# Mutational analysis of a minibinder against YbaB

The target is the nucleoid-associated protein YbaB from Nocardia.

Target sequence: MVTHDARDDANEGEPMANMPDISGVSVMDELVARTERQLERMRDLGDRMAGVRARETSPDGAVTVEVDGNGALLDLVFSPLVNRLTPAEFEQVVVSTARSAAARAFAQRGDLIAAFNEDNGAGTREIH

Starting binder sequence: PPDLRVRRSQIVKVEASPVEDTDDPNLARITVTHRMDDGTEETRSQVFTREIAERALKYIPALL

Folding the sequences together gives this model.
Amino acid sequence: MVTHDARDDANEGEPMANMPDISGVSVMDELVARTERQLERMRDLGDRMAGVRARETSPDGAVTVEVDGNGALLDLVFSPLVNRLTPAEFEQVVVSTARSAAARAFAQRGDLIAAFNEDNGAGTREIH
Amino acid sequence: PPDLRVRRSQIVKVEASPVEDTDDPNLARITVTHRMDDGTEETRSQVFTREIAERALKYIPALL
Repeated sequence: MVTHDARDDANEGEPMANMPDISGVSVMDELVARTERQLERMRDLGDRMAGVRARETSPDGAVTVEVDGNGALLDLVFSPLVNRLTPAEFEQVVVSTARSAAARAFAQRGDLIAAFNEDNGAGTREIH
Repeated sequence: PPDLRVRRSQIVKVEASPVEDTDDPNLARITVTHRMDDGTEETRSQVFTREIAERALKYIPALL
């Protein structure tokens, strides 16, 4: 009374199951390692993105602006030279310097993202 | 003369006041107070012409 032909060949949970048990342990170790490498790459990108800084000084030296990768102001320095400017010139210098700093920060962030995507694409180029 | 540095993180307050060493009404002092990593506060200030000070006060909060 041992004829489970439908069960003997194809227990749905365990077709060729004994091989997957040994391969399953090796496959699980590889999946864990692969996941850990992916998390490390994502953490590295996150750290580099969090560290994006760009700093610009106006041509006259009166205003310096530092921004983060989102263009948010981190540092604003006014030298005494700003007192030689008209109010309109002062506003123009602040805005143009901040715009330049933000543009540099955006370019740096874009370069980091592009490099990260190239690394992923090199590992999975068949998807593209 | 020292530069006025305004660091976004840890700003506690920004204020303007008359300049104590002169009677010139066209000068103003801008004072920025930061909270440092050790919990103490650091205050820096610089003198501006009044019109520049008014513009800086508009931009400092807007840039934060």

All structures here are predictions, and every binding outcome is computed from the modelled interface, not measured.

(1) E51V+R55V leaves predicted affinity about the same as that of the starting binder, which remains the working design. Both positions lie in the binder's helix. V51 touches target P87 as the glutamate does, and V55 keeps the arginine's contacts with target P87, F90 and E91 but cannot form its salt bridge to E91. Elsewhere, binder R5 loses its packing against target D75. The salt bridge to E91 appears dispensable, at least in this combination.

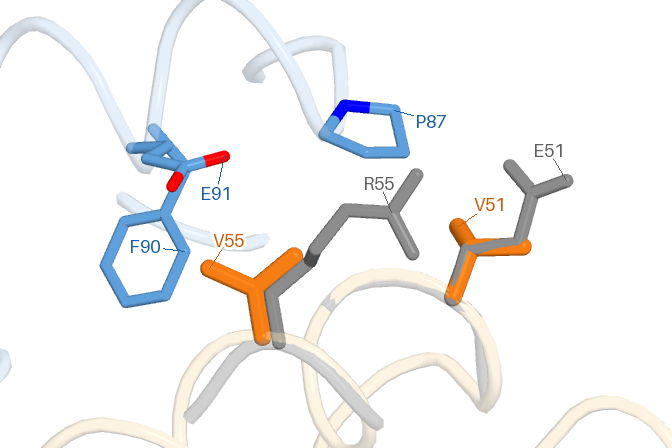
E51V+R55V beside target P87, F90 and E91, with old side chains in gray, new ones in orange and target residues in blue. Only one of the repeated predictions is pictured each time, with dashes for its possible hydrogen bonds; the description keeps to bonds found in a majority of the models.

(2) With P1D, predicted affinity is essentially unchanged, and the mutation is not kept. At the binder's N-terminus, proline and aspartate both rest against target P80. Since a nonpolar ring and a charged side chain serve equally, this contact probably demands little specific chemistry.

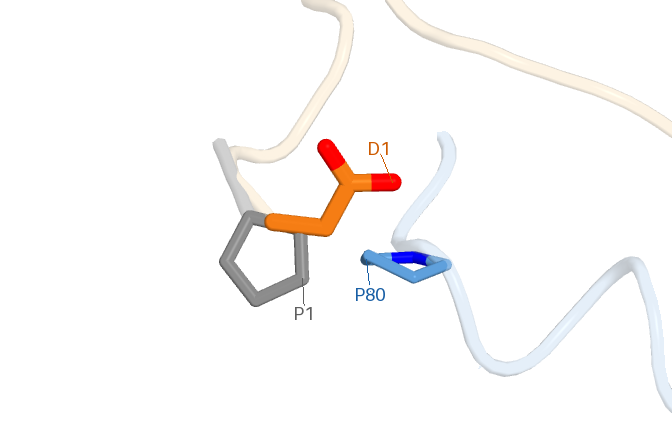
P1D and target P80.

(3) L4A decreases predicted affinity sharply, so leucine stays. L4 lies in the binder's first strand and forms a main-chain hydrogen bond with the backbone of target F78. The mutant cannot be placed reliably on the target, leaving its contacts unknown. Alanine could make the same bond, so the leucine side chain may instead help hold the strand in position.

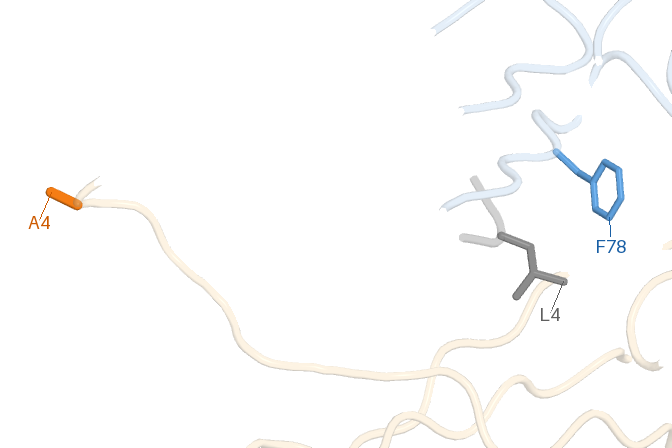
L4A near target F78, with the mutant laid onto the working design's pose.

(4) E51L has no appreciable effect on predicted affinity and is set aside. Leucine meets target P87 from the binder's helix, just as glutamate and valine do. Trading the charge for a hydrophobic side chain brings no new partner, which suggests a permissive position.

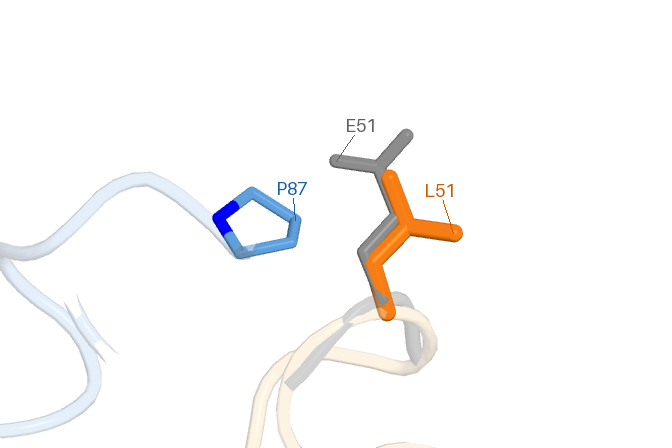
E51L next to target P87.

(5) R44V+Y59I increases predicted affinity, and this mutant becomes the working design. Position 44, in the binder's fourth strand, has no consistent contact with the target as either arginine or valine. In the helix, Y59 lies against target E91, whereas I59 also reaches target F90 and V94. A branched aliphatic side chain plausibly fits that nonpolar surface better than tyrosine. Neither mutation is tested alone, however, so an indirect contribution from R44V remains possible.

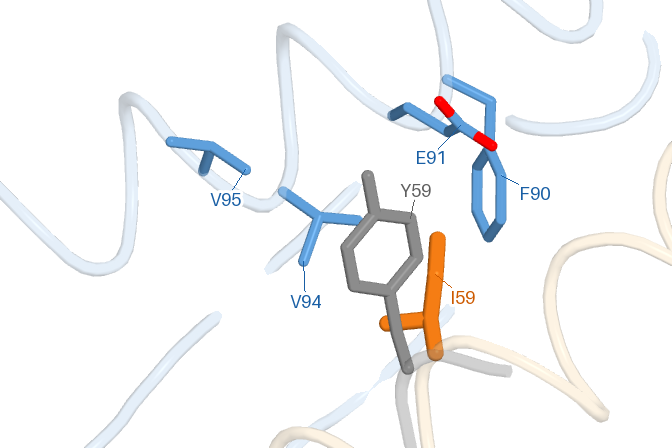
Y59I with target F90, E91, V94 and V95.

(6) I52Y causes a large decrease in predicted affinity and is discarded. I52 projects from the binder's helix onto target F90, pairing an aliphatic side chain with an aromatic ring. With tyrosine, the prediction settles on no dependable binding arrangement. The larger, rigid side chain may not fit the available space, although there are no mutant contacts to confirm this.

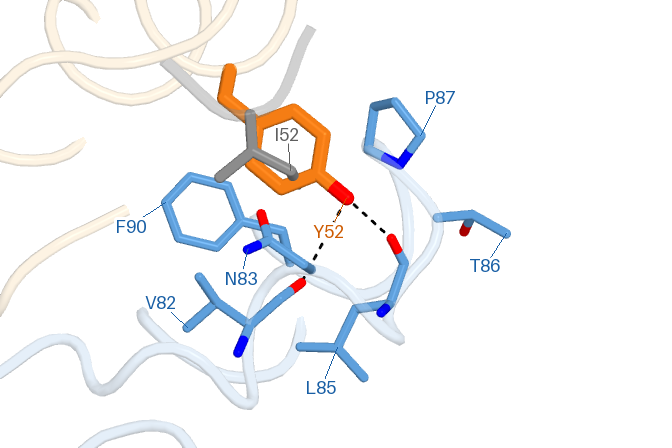
I52Y among target V82, N83, L85, P87 and F90.

(7) For F48A, predicted affinity decreases, and the working design retains phenylalanine. From the fourth strand, F48 covers target F78, V82 and N83, while alanine only grazes N83. The backbone hydrogen bond between binder R8 and target L74 also disappears. Cutting the side chain back to a methyl group probably leaves this patch poorly filled and may loosen the pairing of the two chains.

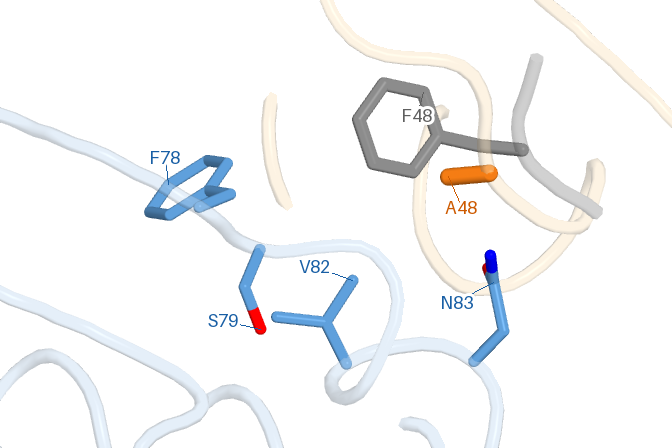
F48A facing target F78, S79, V82 and N83.

(8) P2L makes little difference to predicted affinity and is not carried forward. Either residue in this N-terminal loop position only brushes target P80, so leucine seems to have little surface to bury against. Binder R55 also loses its packing against target E91, with no evident cost.

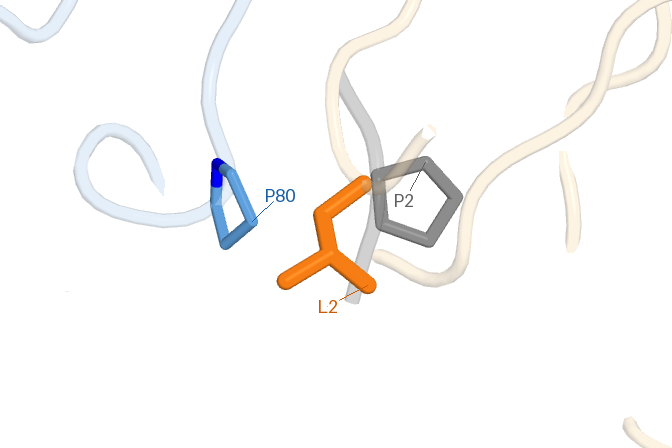
P2L beside target P80.

(9) L63V holds predicted affinity level, and leucine is retained. Near the end of the binder's helix, both side chains make a hydrophobic contact with target L73. The shorter valine apparently suffices for this contact but offers no advantage.

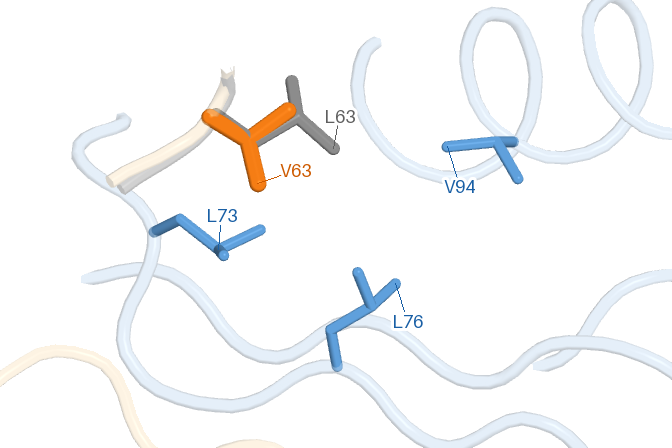
L63V with target L73, L76 and V94.

(10) The double mutant I52Q+R55M shows decreased predicted affinity and is dropped. Q52 still touches target F90 and adds a hydrogen bond to the backbone of target L85. M55 stays against target P87, F90 and E91, but lacks the arginine's salt bridge to E91 and its hydrogen bond to the P87 backbone. Binder V6 and L63 gain contact with target L76, while binder I59 loses contact with target E91. Given the tolerance of valine at 55 in mutant 1, a polar amide at 52 is the likelier cause, though the two effects are not separated.

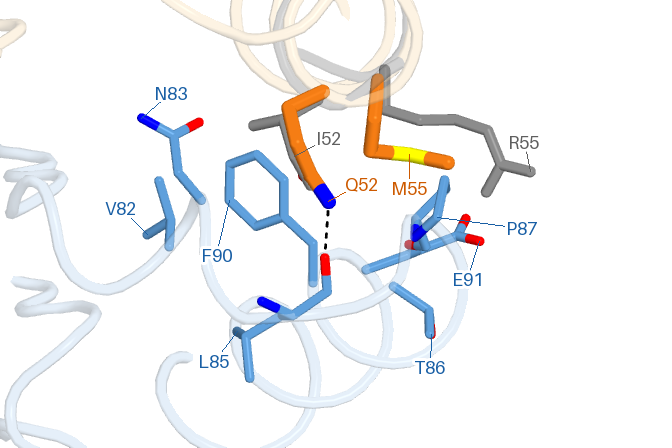
I52Q+R55M near target V82, L85, P87, F90 and E91.

(11) V6L produces a large increase in predicted affinity and enters the working design. In the first strand, V6 pairs with target L76 through a backbone hydrogen bond. Leucine preserves that bond and also settles its side chain against L76, although binder L63 loses touch with target L73. The extra reach of leucine probably buries more nonpolar surface alongside the paired strands, so that one residue contributes through both backbone and side chain.

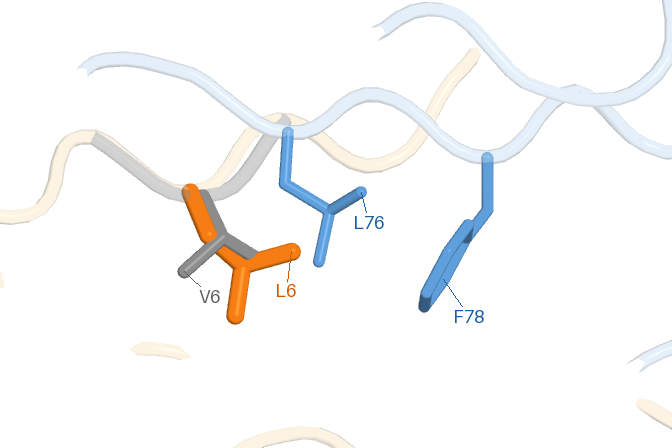
V6L opposite target L76 and F78.

(12) After F48V, predicted affinity is about the same, so the working design stands. Valine remains against target N83 but gives up F78 and V82, and binder I52 also loses target V82. These losses do not explain the contrast with F48A. Valine may retain enough bulk where alanine does not, or the L6 now present in the binder may make the ring less necessary.

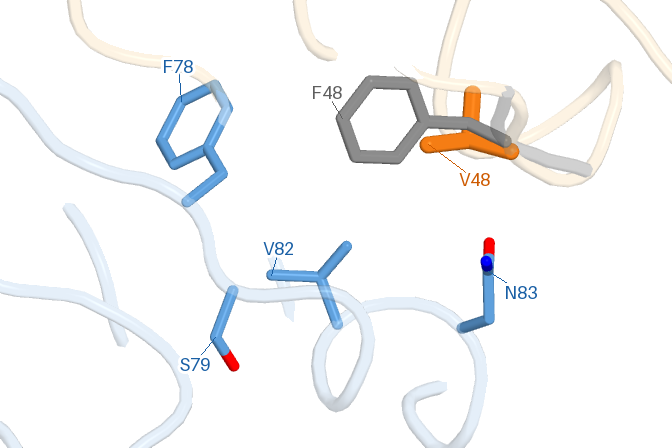
F48V with target F78, S79, V82 and N83.

(13) R55A is neutral for predicted affinity and is not adopted. Alanine touches target F90 and E91, but the arginine's salt bridge to E91 is gone, as are its hydrogen bond and packing with target P87. Binder I59 also loses target F90. Meanwhile binder K58, about one helical turn along, forms its own salt bridge with target E91, which may partly compensate. Despite its many interactions, the arginine seems replaceable.

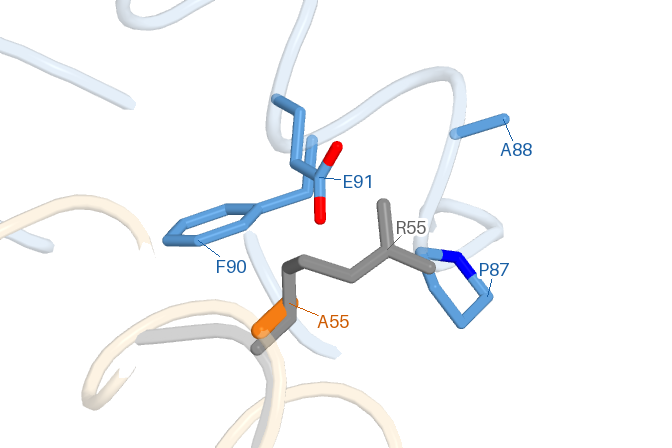
R55A beside target P87, A88, F90 and E91.

(14) L6I+R55Y decreases predicted affinity, and neither mutation is kept. I6 maintains the backbone bond and side-chain contact with target L76 and also reaches target F78. Y55 lies against target F90 and E91, without the salt bridge or the interactions with target P87. Binder A56 loses target F90 and binder I59 loses target E91, while target L73 gains a contact from binder L63 and a hydrogen bond to its backbone from binder R8. A bulky tyrosine may shift the helix, or isoleucine, branched close to the backbone like valine, may fit position 6 less well. This mutant cannot distinguish the two.

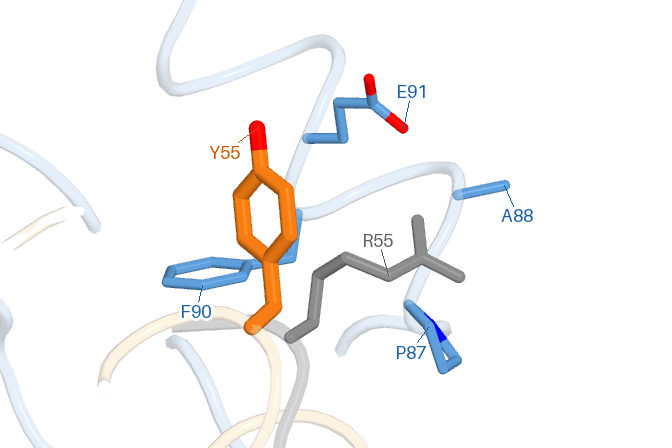
R55Y against target P87, A88, F90 and E91.

(15) D3H leaves predicted affinity steady, and aspartate stays. In the loop before the first strand, D3 contacts target V77 and S79. Histidine keeps both and extends to target F78, but this added contact seems too peripheral to matter.

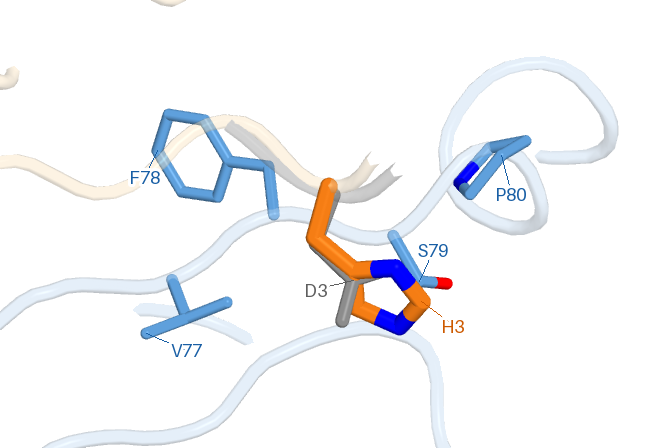
D3H along target V77, F78, S79 and P80.

(16) With I52W, predicted affinity decreases steeply, and isoleucine is retained. Tryptophan keeps the contacts with target V82 and F90 and adds target F78, which binder F48 no longer reaches. Binder L64 also comes to touch target L73. The contacts alone do not account for so large a loss. Taken with I52Y, the result suggests that a big aromatic ring crowds this site and disturbs its neighbours.

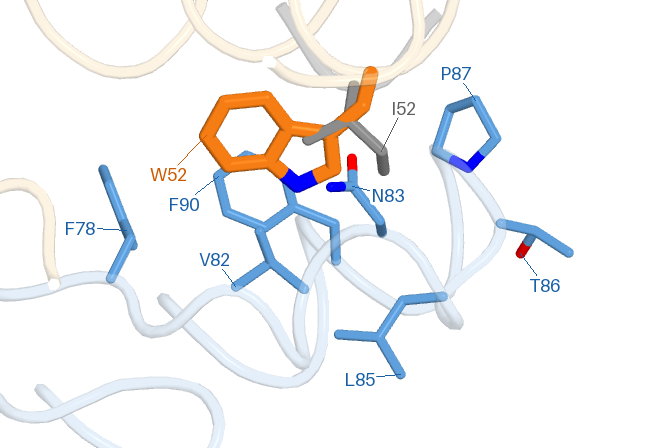
I52W among target F78, V82, N83, L85 and F90.

(17) D3Y brings no clear change in predicted affinity and is left out. Tyrosine meets the same target residues as aspartate, V77 and S79. Aspartate, histidine and tyrosine all perform alike, so neither charge nor ring size appears important at this loop position.

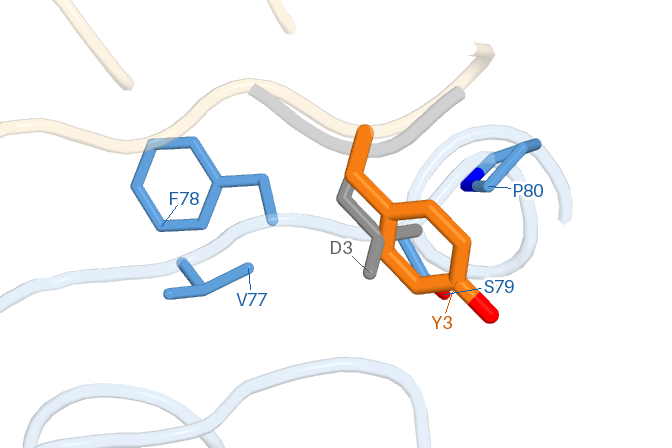
D3Y next to target V77, F78, S79 and P80.

(18) I52R results in a decrease in predicted affinity and is rejected. Arginine stays against target F90 but exchanges V82 for N83, hydrogen bonding to the N83 side chain and to the backbone of target N83 and L85. Binder T49 loses both its hydrogen bond and its packing with target N83, and target F90 gains binder F48 as a neighbour while losing I59. The new polar bonds probably fail to repay the displacement of T49 and the cost of placing a charge in a largely nonpolar site.

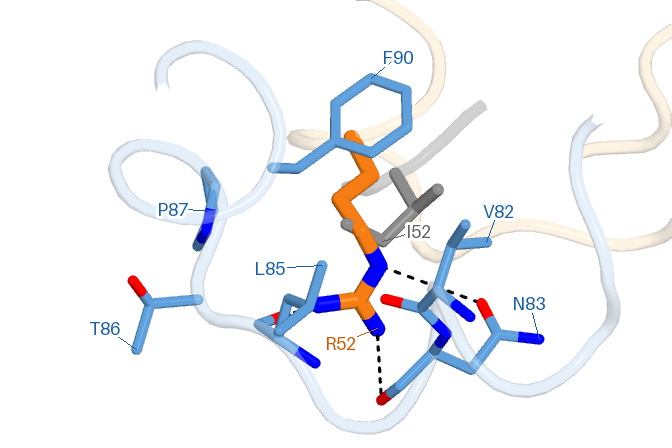
I52R with target V82, N83, L85 and F90.

(19) R8L increases predicted affinity and is carried into the working design. In the loop after the first strand, leucine makes the same contacts as arginine, lying against target L73 and L74 and forming a backbone hydrogen bond with L74. Binder L63 regains target L73, while binder I60 loses target F78. Because the partners of position 8 do not change, the gain plausibly reflects a better chemical match, with a hydrophobic side chain replacing a charged one beside the target's leucines.

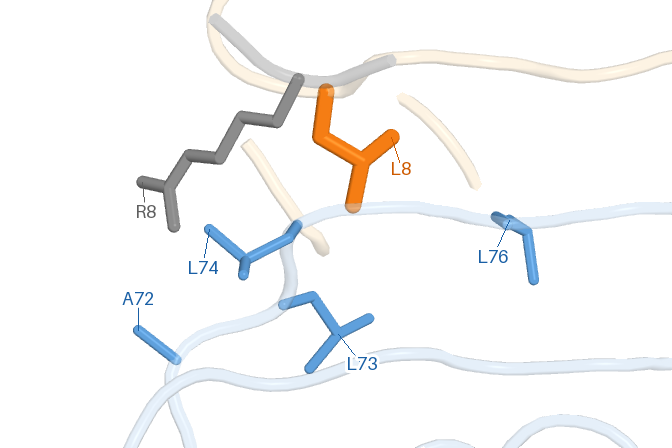
R8L beside target A72, L73, L74 and L76.

The best design of the series carries V6L+R8L+R44V+Y59I. Its predicted affinity is far higher than that of the starting binder, and its interface is modelled with confidence.

Final binder sequence: PPDLRLRLSQIVKVEASPVEDTDDPNLARITVTHRMDDGTEETVSQVFTREIAERALKIIPALL

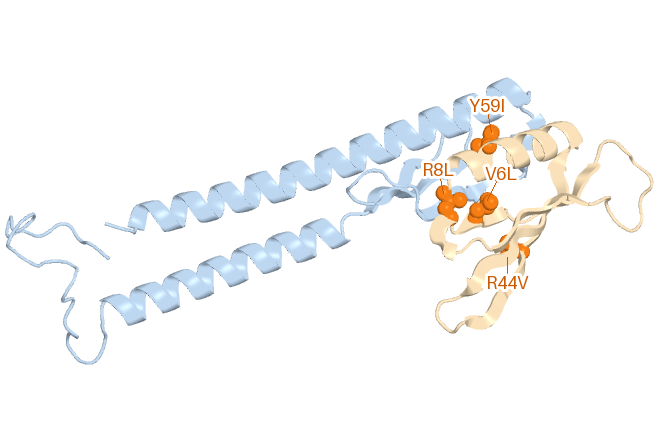
The whole final complex, with the target in pale blue, the binder in pale orange and the side chains that differ from the start as orange spheres.

The predictions favor a binder that pairs a strand with target L74 to F78 and lines that pairing with aliphatic side chains. Binder positions 4, 6 and 8 make backbone hydrogen bonds with target F78, L76 and L74, respectively, and leucine is the preferred residue among those tried at each. It ranks far above alanine at 4, far above valine at 6 and above arginine at 8. Binder R5 adds a salt bridge to target D75, although no mutant tests its value.

The other half of the modelled interface centres on target V82, N83 and F90. Here the predictions favor a compact hydrophobic residue at binder position 52, where isoleucine outranks every replacement tried. Isoleucine also appears suitable at 59, with the caveat that its gain is shared with R44V. Position 48 accepts phenylalanine or, with L6 present, valine, while the neighbouring T49 hydrogen bonds to target N83.

Binder positions 1, 2, 3, 51 and 63 tolerate the substitutions tried, and 55 can be small and uncharged. The changes to avoid are large aromatic rings at 52 and alanine at 4, followed by arginine or probably glutamine at 52, alanine at 48, and the combination L6I+R55Y. Overall, predicted affinity for this surface appears to depend more on well-fitted nonpolar side chains than on additional side-chain hydrogen bonds or salt bridges.